The target is ribosome-binding factor A from Candidatus Tectomicrobia.

Target sequence: MTSYRPARVGELIQAELAQLLLKELKDPRLELTTISHVEVAPDFHHARVYISRMGSAEDQENALAGFQRATGFIRGRLGKRLKLRYVPKLEFVIDTGIAYGVRISSILNELVPQEQDDDPET

Starting antibody Fv, numbered sequentially along each chain: VH: EVQLVESGGGLVQPGRSLRLSCAASGFTFSFYTMHWVRQAPGKGLEWVSGIGTSSSITDYADSVKGRFTISRDNAKNSLYLQMNSLRAEDTALYYCAKANVIPGQGLNYMDYWGQGTLVTVSS VL: DIQMTQSPSSLSASVGDRVTITCRASQSVGYRVNWFQHKPGKAPKLLIYGASNLASGVPSRFSGSGSGTDFTLTISSLQPEDFATYYCQQDNFWLAYTFGQGTKLEIK

The predicted pose of the binder on its target:
Amino acid sequence: MTSYRPARVGELIQAELAQLLLKELKDPRLELTTISHVEVAPDFHHARVYISRMGSAEDQENALAGFQRATGFIRGRLGKRLKLRYVPKLEFVIDTGIAYGVRISSILNELVPQEQDDDPET
Amino acid sequence: EVQLVESGGGLVQPGRSLRLSCAASGFTFSFYTMHWVRQAPGKGLEWVSGIGTSSSITDYADSVKGRFTISRDNAKNSLYLQMNSLRAEDTALYYCAKANVIPGQGLNYMDYWGQGTLVTVSS
Amino acid sequence: DIQMTQSPSSLSASVGDRVTITCRASQSVGYRVNWFQHKPGKAPKLLIYGASNLASGVPSRFSGSGSGTDFTLTISSLQPEDFATYYCQQDNFWLAYTFGQGTKLEIK
């Protein structure tokens, strides 16, 4: 199934990005960031990378800009390490769900459980 | 409070150009994809263009490709649509929209819209 | 290049009626369908996202269901303020969206 294969590629990309972030990406704006999820399109040409960084909106904006500047380097390393035939274009997105999920979970504890704020299990 | 205010619409002749602007406030603009959606008189809603959190990530409806250019200036919290070679069928109310994304579920939807700016292309 | 086809194109109903509007995608889209309400002179308003999730501030008489290619919006007991045009919308994952052609709901 093409849908489960995009999810598997997303997991591989997430793991490689975590390694790159720990070992090779030296931009100080990327300090204290993690890769919370990677969603790969069914056509495998696009991926959305969710970035989690605790701090102010300004800190998060700087982290986003740092990832966007590093896109070429990141895609090059993904191609080499994962031996991908096509390296997807990457869109980096701040994962507002952690901070938003805390506020929403107080509201949802009265209405709806929050289990659906987490990463998918498909 | 999220606000999106469109401007730049007006009456223009076919073949001319217009530049629409959308001023955003009440949220961190750079975090979200932004979109233009239009509605021609007596017609339904039509997605026109979208732009990612990066200005280099864009997409267009086939009806406007090569004529329209979407852009954003994150420092000014502003979204733009440059409309060239305008045609009568481009006559519409143009809405600016902010999309929300739910990680892990892959859901992407337009949660806030502006009131629109009217573009009339007529000789 | 996914097309969204709504049915019916228009509908007349009375206050208190149960109303069902359907939307069919030209290929499977999982749960990636949203529903909007649009009244003349106002911005479109999100009702349902991800096929079945009720948007904030939307009355519980609205519900959505479906997956794959067939989706429905249901209004369990129609109110006077519900007369509007309703659109389904498909999220094409990347940046693009596709709207259905709309369903105009009128008072009988």

All structures and binding effects described here come from computation, not experiment.

What happens with heavy Thr28→Gly and Gly104→Leu? Thr28 rests against target Glu61, while Gly104 grazes target His37.

Result: A large predicted loss, so the starting design remains the baseline. No reliable binding pose emerges, leaving the cause unclear.

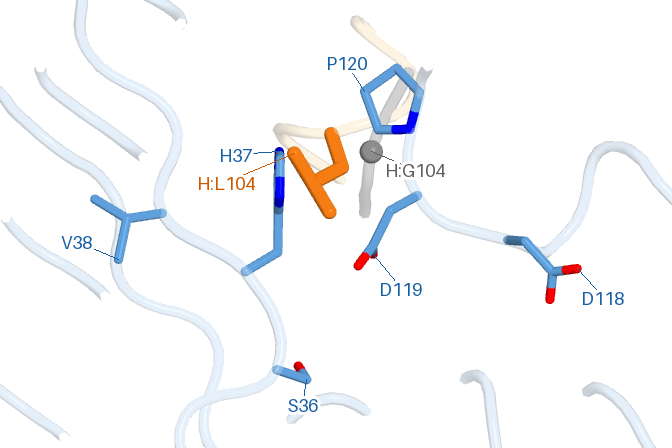
Heavy Gly104→Leu is overlaid on the baseline pose near target His37, with the old residue gray, the new orange and the target blue. Each close-up shows one of several predicted models, with close polar atoms joined by dashes; the description keeps to bonds found in a majority of the models.

How do heavy Gly52→Asn, Pro103→Val and Gln105→Asn fare? Gly52 brushes target Glu91, Pro103 lies against target Tyr50, and Gln105 has no steady contact.

Result: They are expected to hurt greatly. The complex cannot be modelled confidently; proline's rigidity may matter to the CDR-H3 loop.

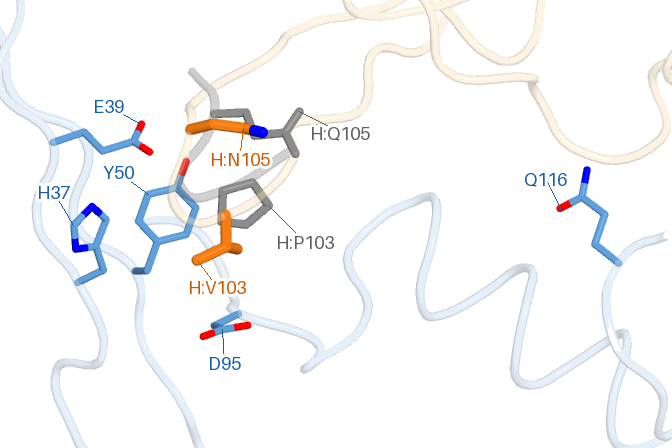
Heavy Pro103→Val and Gln105→Asn appear with target Glu39, Tyr50 and Asp95.

What about heavy Pro103→Arg with light Phe93→Arg and Leu95→Ile? Pro103 meets target Tyr50, and Leu95 skims target Glu91. Phe93 covers target Glu39, Val40 and Ala41, its backbone hydrogen-bonding to target Arg48.

Result: The predicted loss is large, with no dependable pose. Charged arginines may be poor substitutes for these nonpolar rings.

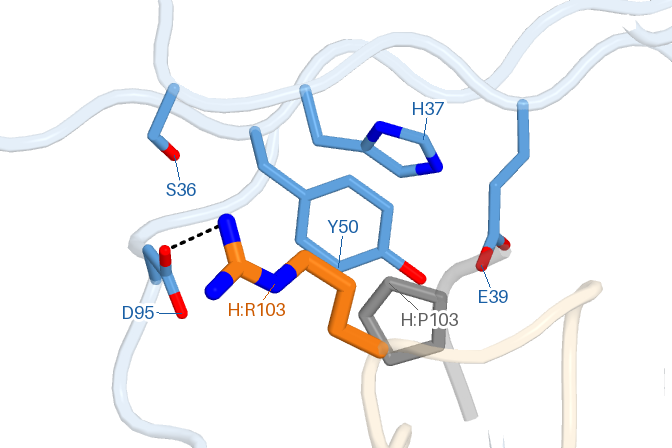
Heavy Pro103→Arg is shown near target Glu39, Tyr50 and Asp95.

What follows from heavy Ser30→Ala and Phe31→Arg with light Leu95→Ile? Ser30 hydrogen-bonds to target Glu61, Phe31 nestles among target Gln60, Glu61, Leu64 and Ile94, and Leu95 skims target Glu91.

Result: A large predicted loss. The antibody's placement is uncertain, perhaps because both a hydroxyl and an aromatic contact disappear.

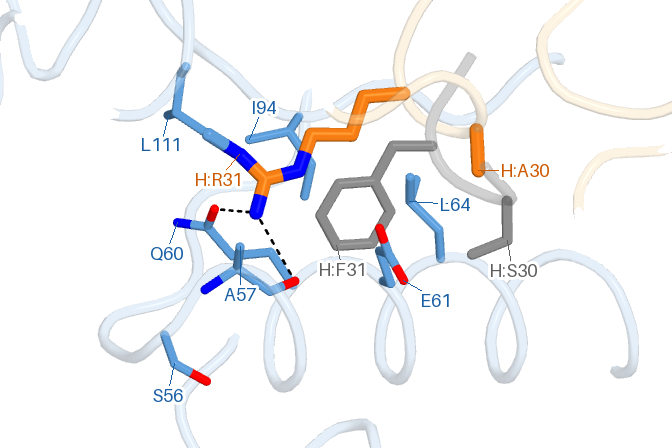
Heavy Phe31→Arg and Ser30→Ala appear with target Gln60, Glu61, Leu64 and Ile94.

How does the design respond to heavy Tyr32→Arg and Thr33→Arg with light Trp94→His? Tyr32 grazes target Thr96, and Thr33 target Glu91. Trp94 lies against target His46 and Glu91, with a backbone hydrogen bond to target Arg48.

Result: This is expected to hurt badly, and the baseline stands. There is no trustworthy pose to explain why.

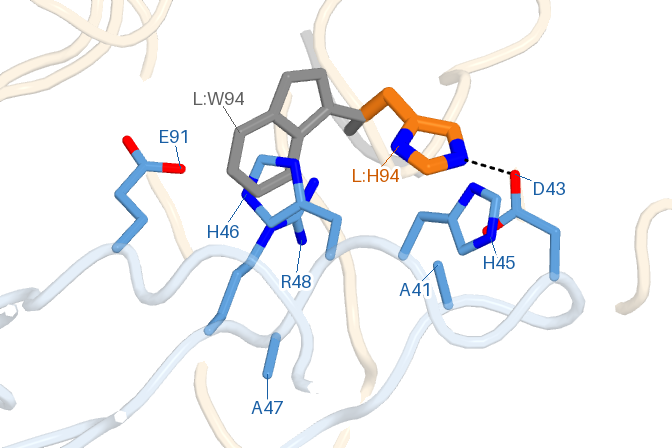
Light Trp94→His is drawn beside target His46, Arg48 and Glu91.

What do heavy Ile57→Leu and Tyr109→Phe do? Ile57, in CDR-H2, touches target Glu91, while Tyr109, in CDR-H3, has no steady partner.

Result: A predicted gain, and both mutations enter the baseline. Leu57 reaches target Lys89 as well as Glu91, and Phe109 meets target Tyr100. Either added contact could be responsible.

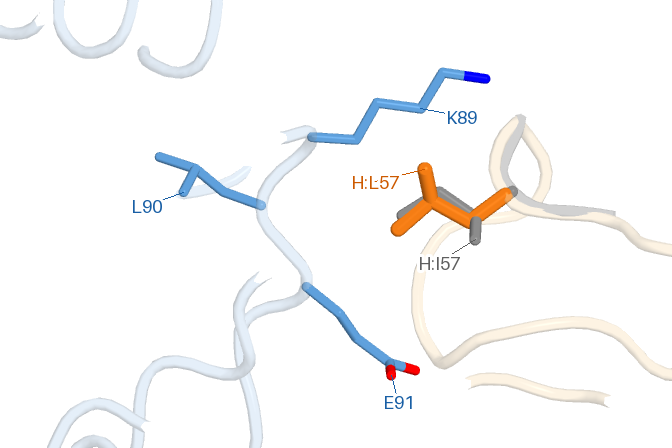
Heavy Ile57→Leu is shown with target Lys89, Leu90 and Glu91.

What comes of heavy Asn100→Phe and Ile102→Val with light Ala55→Gln? Asn100 grazes target Tyr100, Ile102 presses against that same ring, and Ala55 makes no lasting contact.

Result: The combination is expected to hurt and is dropped. Phe100 contacts target Ile98 and Tyr100, and Gln55 brushes the latter, but heavy Val102 only skims target Tyr50 and Val102. Losing isoleucine's packing may outweigh the additions.

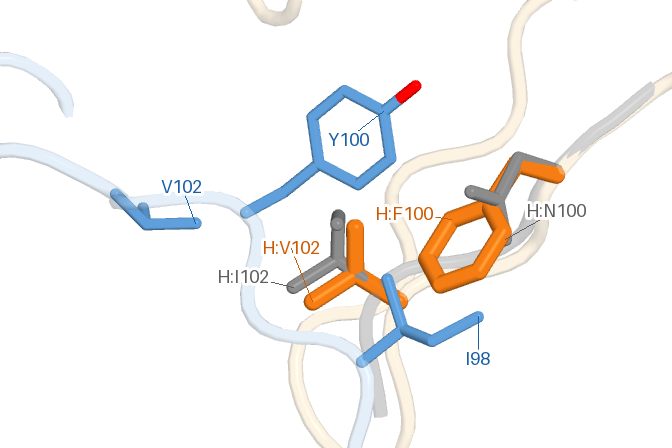
Heavy Asn100→Phe and Ile102→Val appear near target Ile98, Tyr100 and Val102, with the old binder overlaid on the new pose.

What if heavy Thr33→Glu accompanies heavy Asn100→Phe and light Ala55→Gln? Thr33 and Asn100 only brush target Glu91 and Tyr100, respectively, and Ala55 has no steady contact.

Result: A large predicted gain makes this the baseline. Glu33 forms a salt bridge with target Arg48, Phe100 settles against target Tyr100, and Gln55 grazes that ring. The bridge plausibly outweighs Glu33's contact with like-charged target Glu91 and the loss of light Trp94's backbone bond to Arg48, though no design tests Glu33 alone.

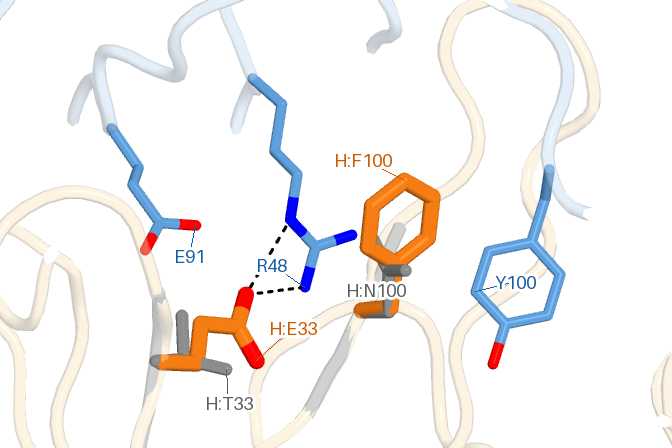
Heavy Thr33→Glu and Asn100→Phe are drawn with target Arg48, Glu91 and Tyr100.

Where do heavy Ser30→Ala, Phe31→Leu and Gly106→Arg lead? Ser30 hydrogen-bonds to target Glu61, Phe31 contacts target Gln60, Glu61 and Ile94, and Gly106's backbone bonds to target Glu39.

Result: To a large predicted loss. Arg106 makes a salt bridge with Glu39, but Ala30 loses the hydrogen bond, Leu31 no longer packs against Glu61, and the pose shifts. The new charge pair apparently cannot compensate.

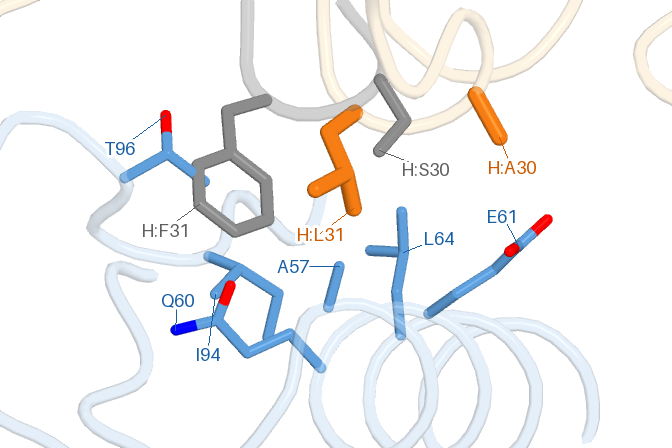
Heavy Phe31→Leu and Ser30→Ala are shown near target Gln60, Glu61 and Ile94.

How do heavy Glu33→Leu and Phe100→Tyr compare with the baseline? Glu33 pairs with target Arg48 beside Glu91, and Phe100 rests on target Tyr100.

Result: They are expected to hurt considerably. The new tyrosine keeps the ring contact and hydrogen-bonds to target Thr96, but Leu33 hardly reaches Arg48 or Glu91. The missing salt bridge is the likelier cause.

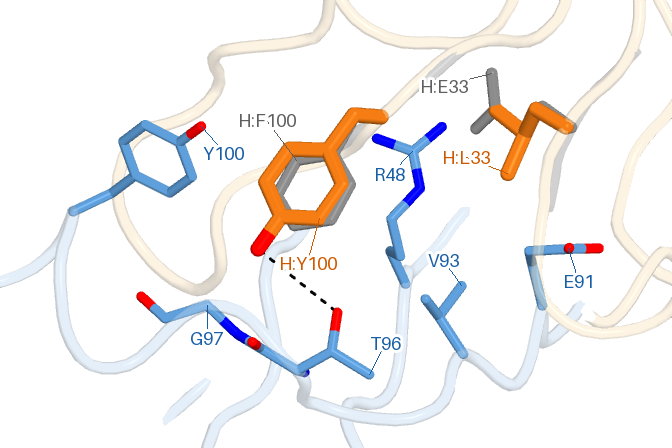
Heavy Phe100→Tyr and Glu33→Leu appear with target Arg48, Glu91, Thr96 and Tyr100, with the old binder overlaid on the new pose.

What is the effect of heavy Leu57→Phe, Ile102→Val and Gly104→Val? Leu57 contacts target Lys89 and Glu91, Ile102 meets target Tyr100, and Gly104's backbone bonds to target Glu39.

Result: A predicted loss. Phe57 adds target Leu90 and Val104 meets target His37, but Val102 loosens the Tyr100 contact. Heavy positions 104 and 106 lose their backbone bonds to Glu39, which may cost more than the new packing returns.

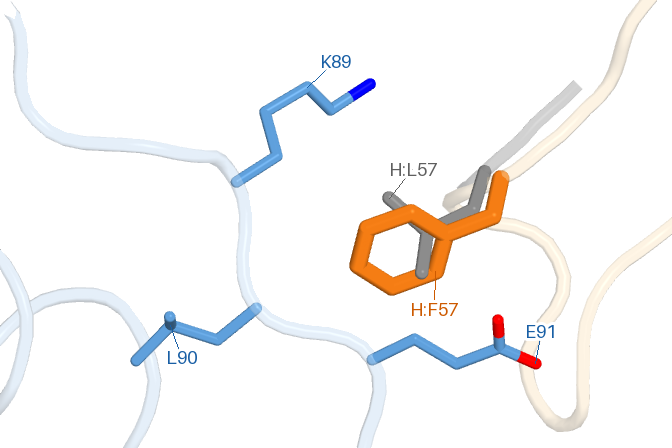
Heavy Leu57→Phe is drawn beside target Lys89, Leu90 and Glu91.

What happens with heavy Pro103→Phe and Phe109→Val? Pro103 sits against target Tyr50 and Asp95, and Phe109 against target Tyr100.

Result: The pair is expected to hurt greatly. Phe103 keeps proline's partners, but Val109 loses steady contact and the pose moves. Lost aromatic packing or an altered loop shape could explain it.

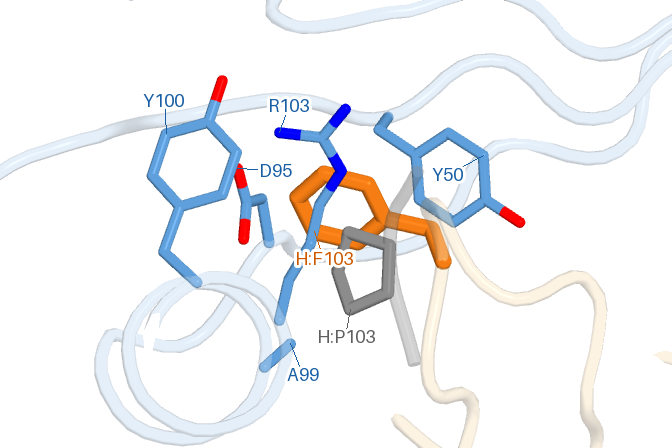
Heavy Pro103→Phe is shown near target Tyr50 and Asp95, with the old binder overlaid on the new pose.

How about heavy Glu33→Arg, Gly106→Asn and Phe109→Val? Glu33 bridges to target Arg48, Gly106 bonds through its backbone to target Glu39, and Phe109 touches target Tyr100.

Result: The predicted loss is large, and no convincing pose emerges. Repulsion between Arg33 and target Arg48 may contribute.

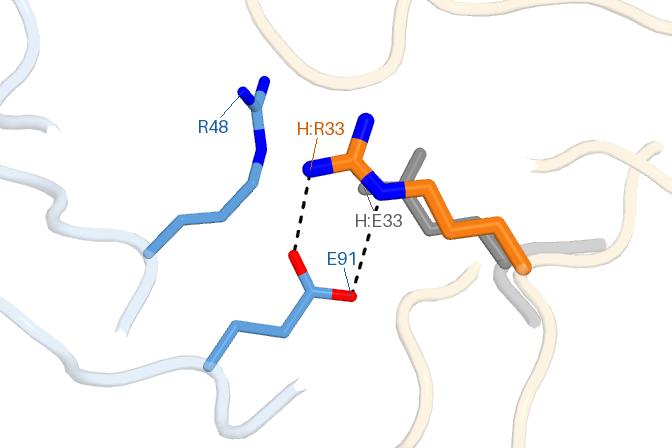
Heavy Glu33→Arg appears with target Arg48 and Glu91.

What do heavy Ser56→Asp, Val101→Ala and Ile102→Val bring? Ser56 has no steady partner, Val101 lies against target Arg48 and Tyr50, and Ile102 against target Tyr100.

Result: They are expected to help, and all join the baseline. Ala101 keeps valine's partners, Val102 skims target Glu39, Tyr50 and Tyr100, and Asp56 makes no steady contact. Light Trp94 gains a hydrogen bond to target His46, but the mutated residues' own contacts do not explain the improvement.

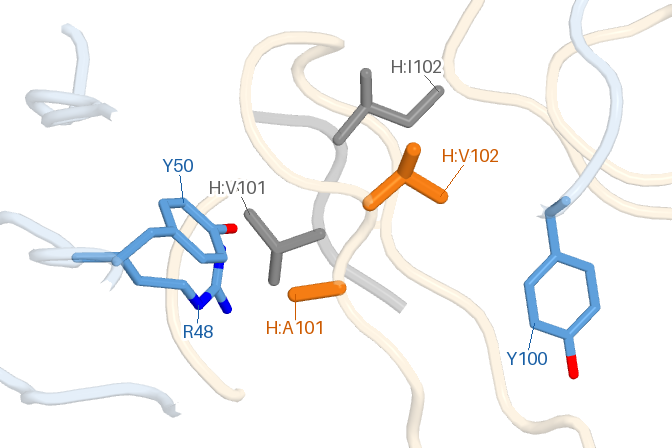
Heavy Val101→Ala and Ile102→Val are drawn with target Arg48, Tyr50 and Tyr100.

What follows from heavy Gln105→Trp with light Arg32→Ser and Phe93→Gln? Gln105's backbone bonds to target Glu39, and Arg32 has no steady contact. Phe93 covers target Ala41 and Pro42, its backbone bonding to target Arg48.

Result: A large predicted loss. Trp105 reaches target Val102 and Ile104 but gives up the Glu39 bond, while neither Ser32 nor Gln93 holds the target. Light Trp94 also loses its bond to target His46. Together these losses probably outweigh the new packing.

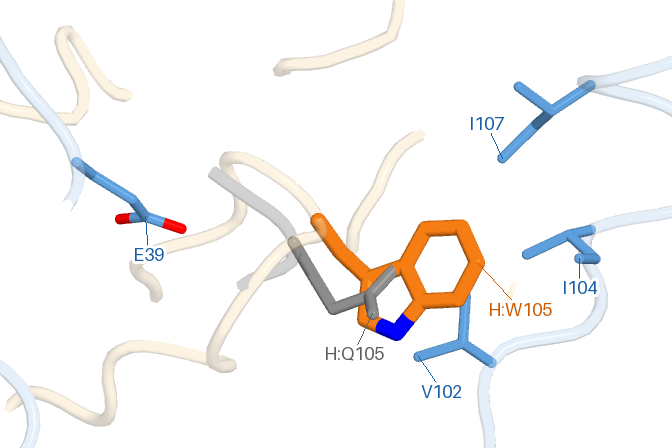
Heavy Gln105→Trp is shown with target Glu39, Val102 and Ile104.

The best design, a large predicted gain over the start, carries heavy Thr33→Glu, Ser56→Asp, Ile57→Leu, Asn100→Phe, Val101→Ala, Ile102→Val and Tyr109→Phe, plus light Ala55→Gln.

Its sequence: VH: EVQLVESGGGLVQPGRSLRLSCAASGFTFSFYEMHWVRQAPGKGLEWVSGIGTSSDLTDYADSVKGRFTISRDNAKNSLYLQMNSLRAEDTALYYCAKAFAVPGQGLNFMDYWGQGTLVTVSS VL: DIQMTQSPSSLSASVGDRVTITCRASQSVGYRVNWFQHKPGKAPKLLIYGASNLQSGVPSRFSGSGSGTDFTLTISSLQPEDFATYYCQQDNFWLAYTFGQGTKLEIK

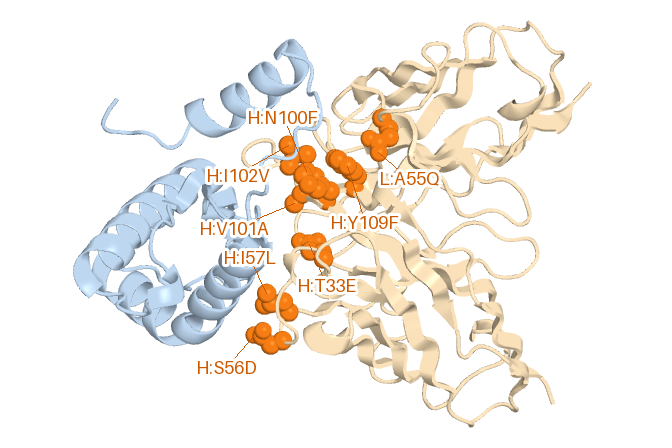
The whole complex shows the target in pale blue, the binder in pale orange and the mutated side chains as orange spheres.

For this target, the predictions favor an acidic residue at heavy 33 facing target Arg48, and aromatic rings at heavy 100 and 109 against target Tyr100. They also favor keeping heavy Pro103 against target Tyr50, with glycines at heavy 104 and 106, where the loop's backbone bonds to target Glu39. Leucine suits heavy 57, and alanine suffices at heavy 101. Valine at heavy 102 appears in both better and worse designs, so its worth is unresolved.

Several original contacts also carry the modelled interface: heavy Ser30's hydroxyl and Phe31's ring at target Glu61, heavy Thr53's hydrogen bonds to target Glu91 and Phe92, and the aromatic light Phe93 and Trp94 at target Ala41 and His46.

The predictions disfavor leucine or arginine at heavy 33, bulky replacements for the CDR-H3 glycines, and swapping the contacting aromatics for smaller or polar residues. Because the mutations come in groups, each preference is an inference, but a new contact here seldom appears to repay the loss of established ones.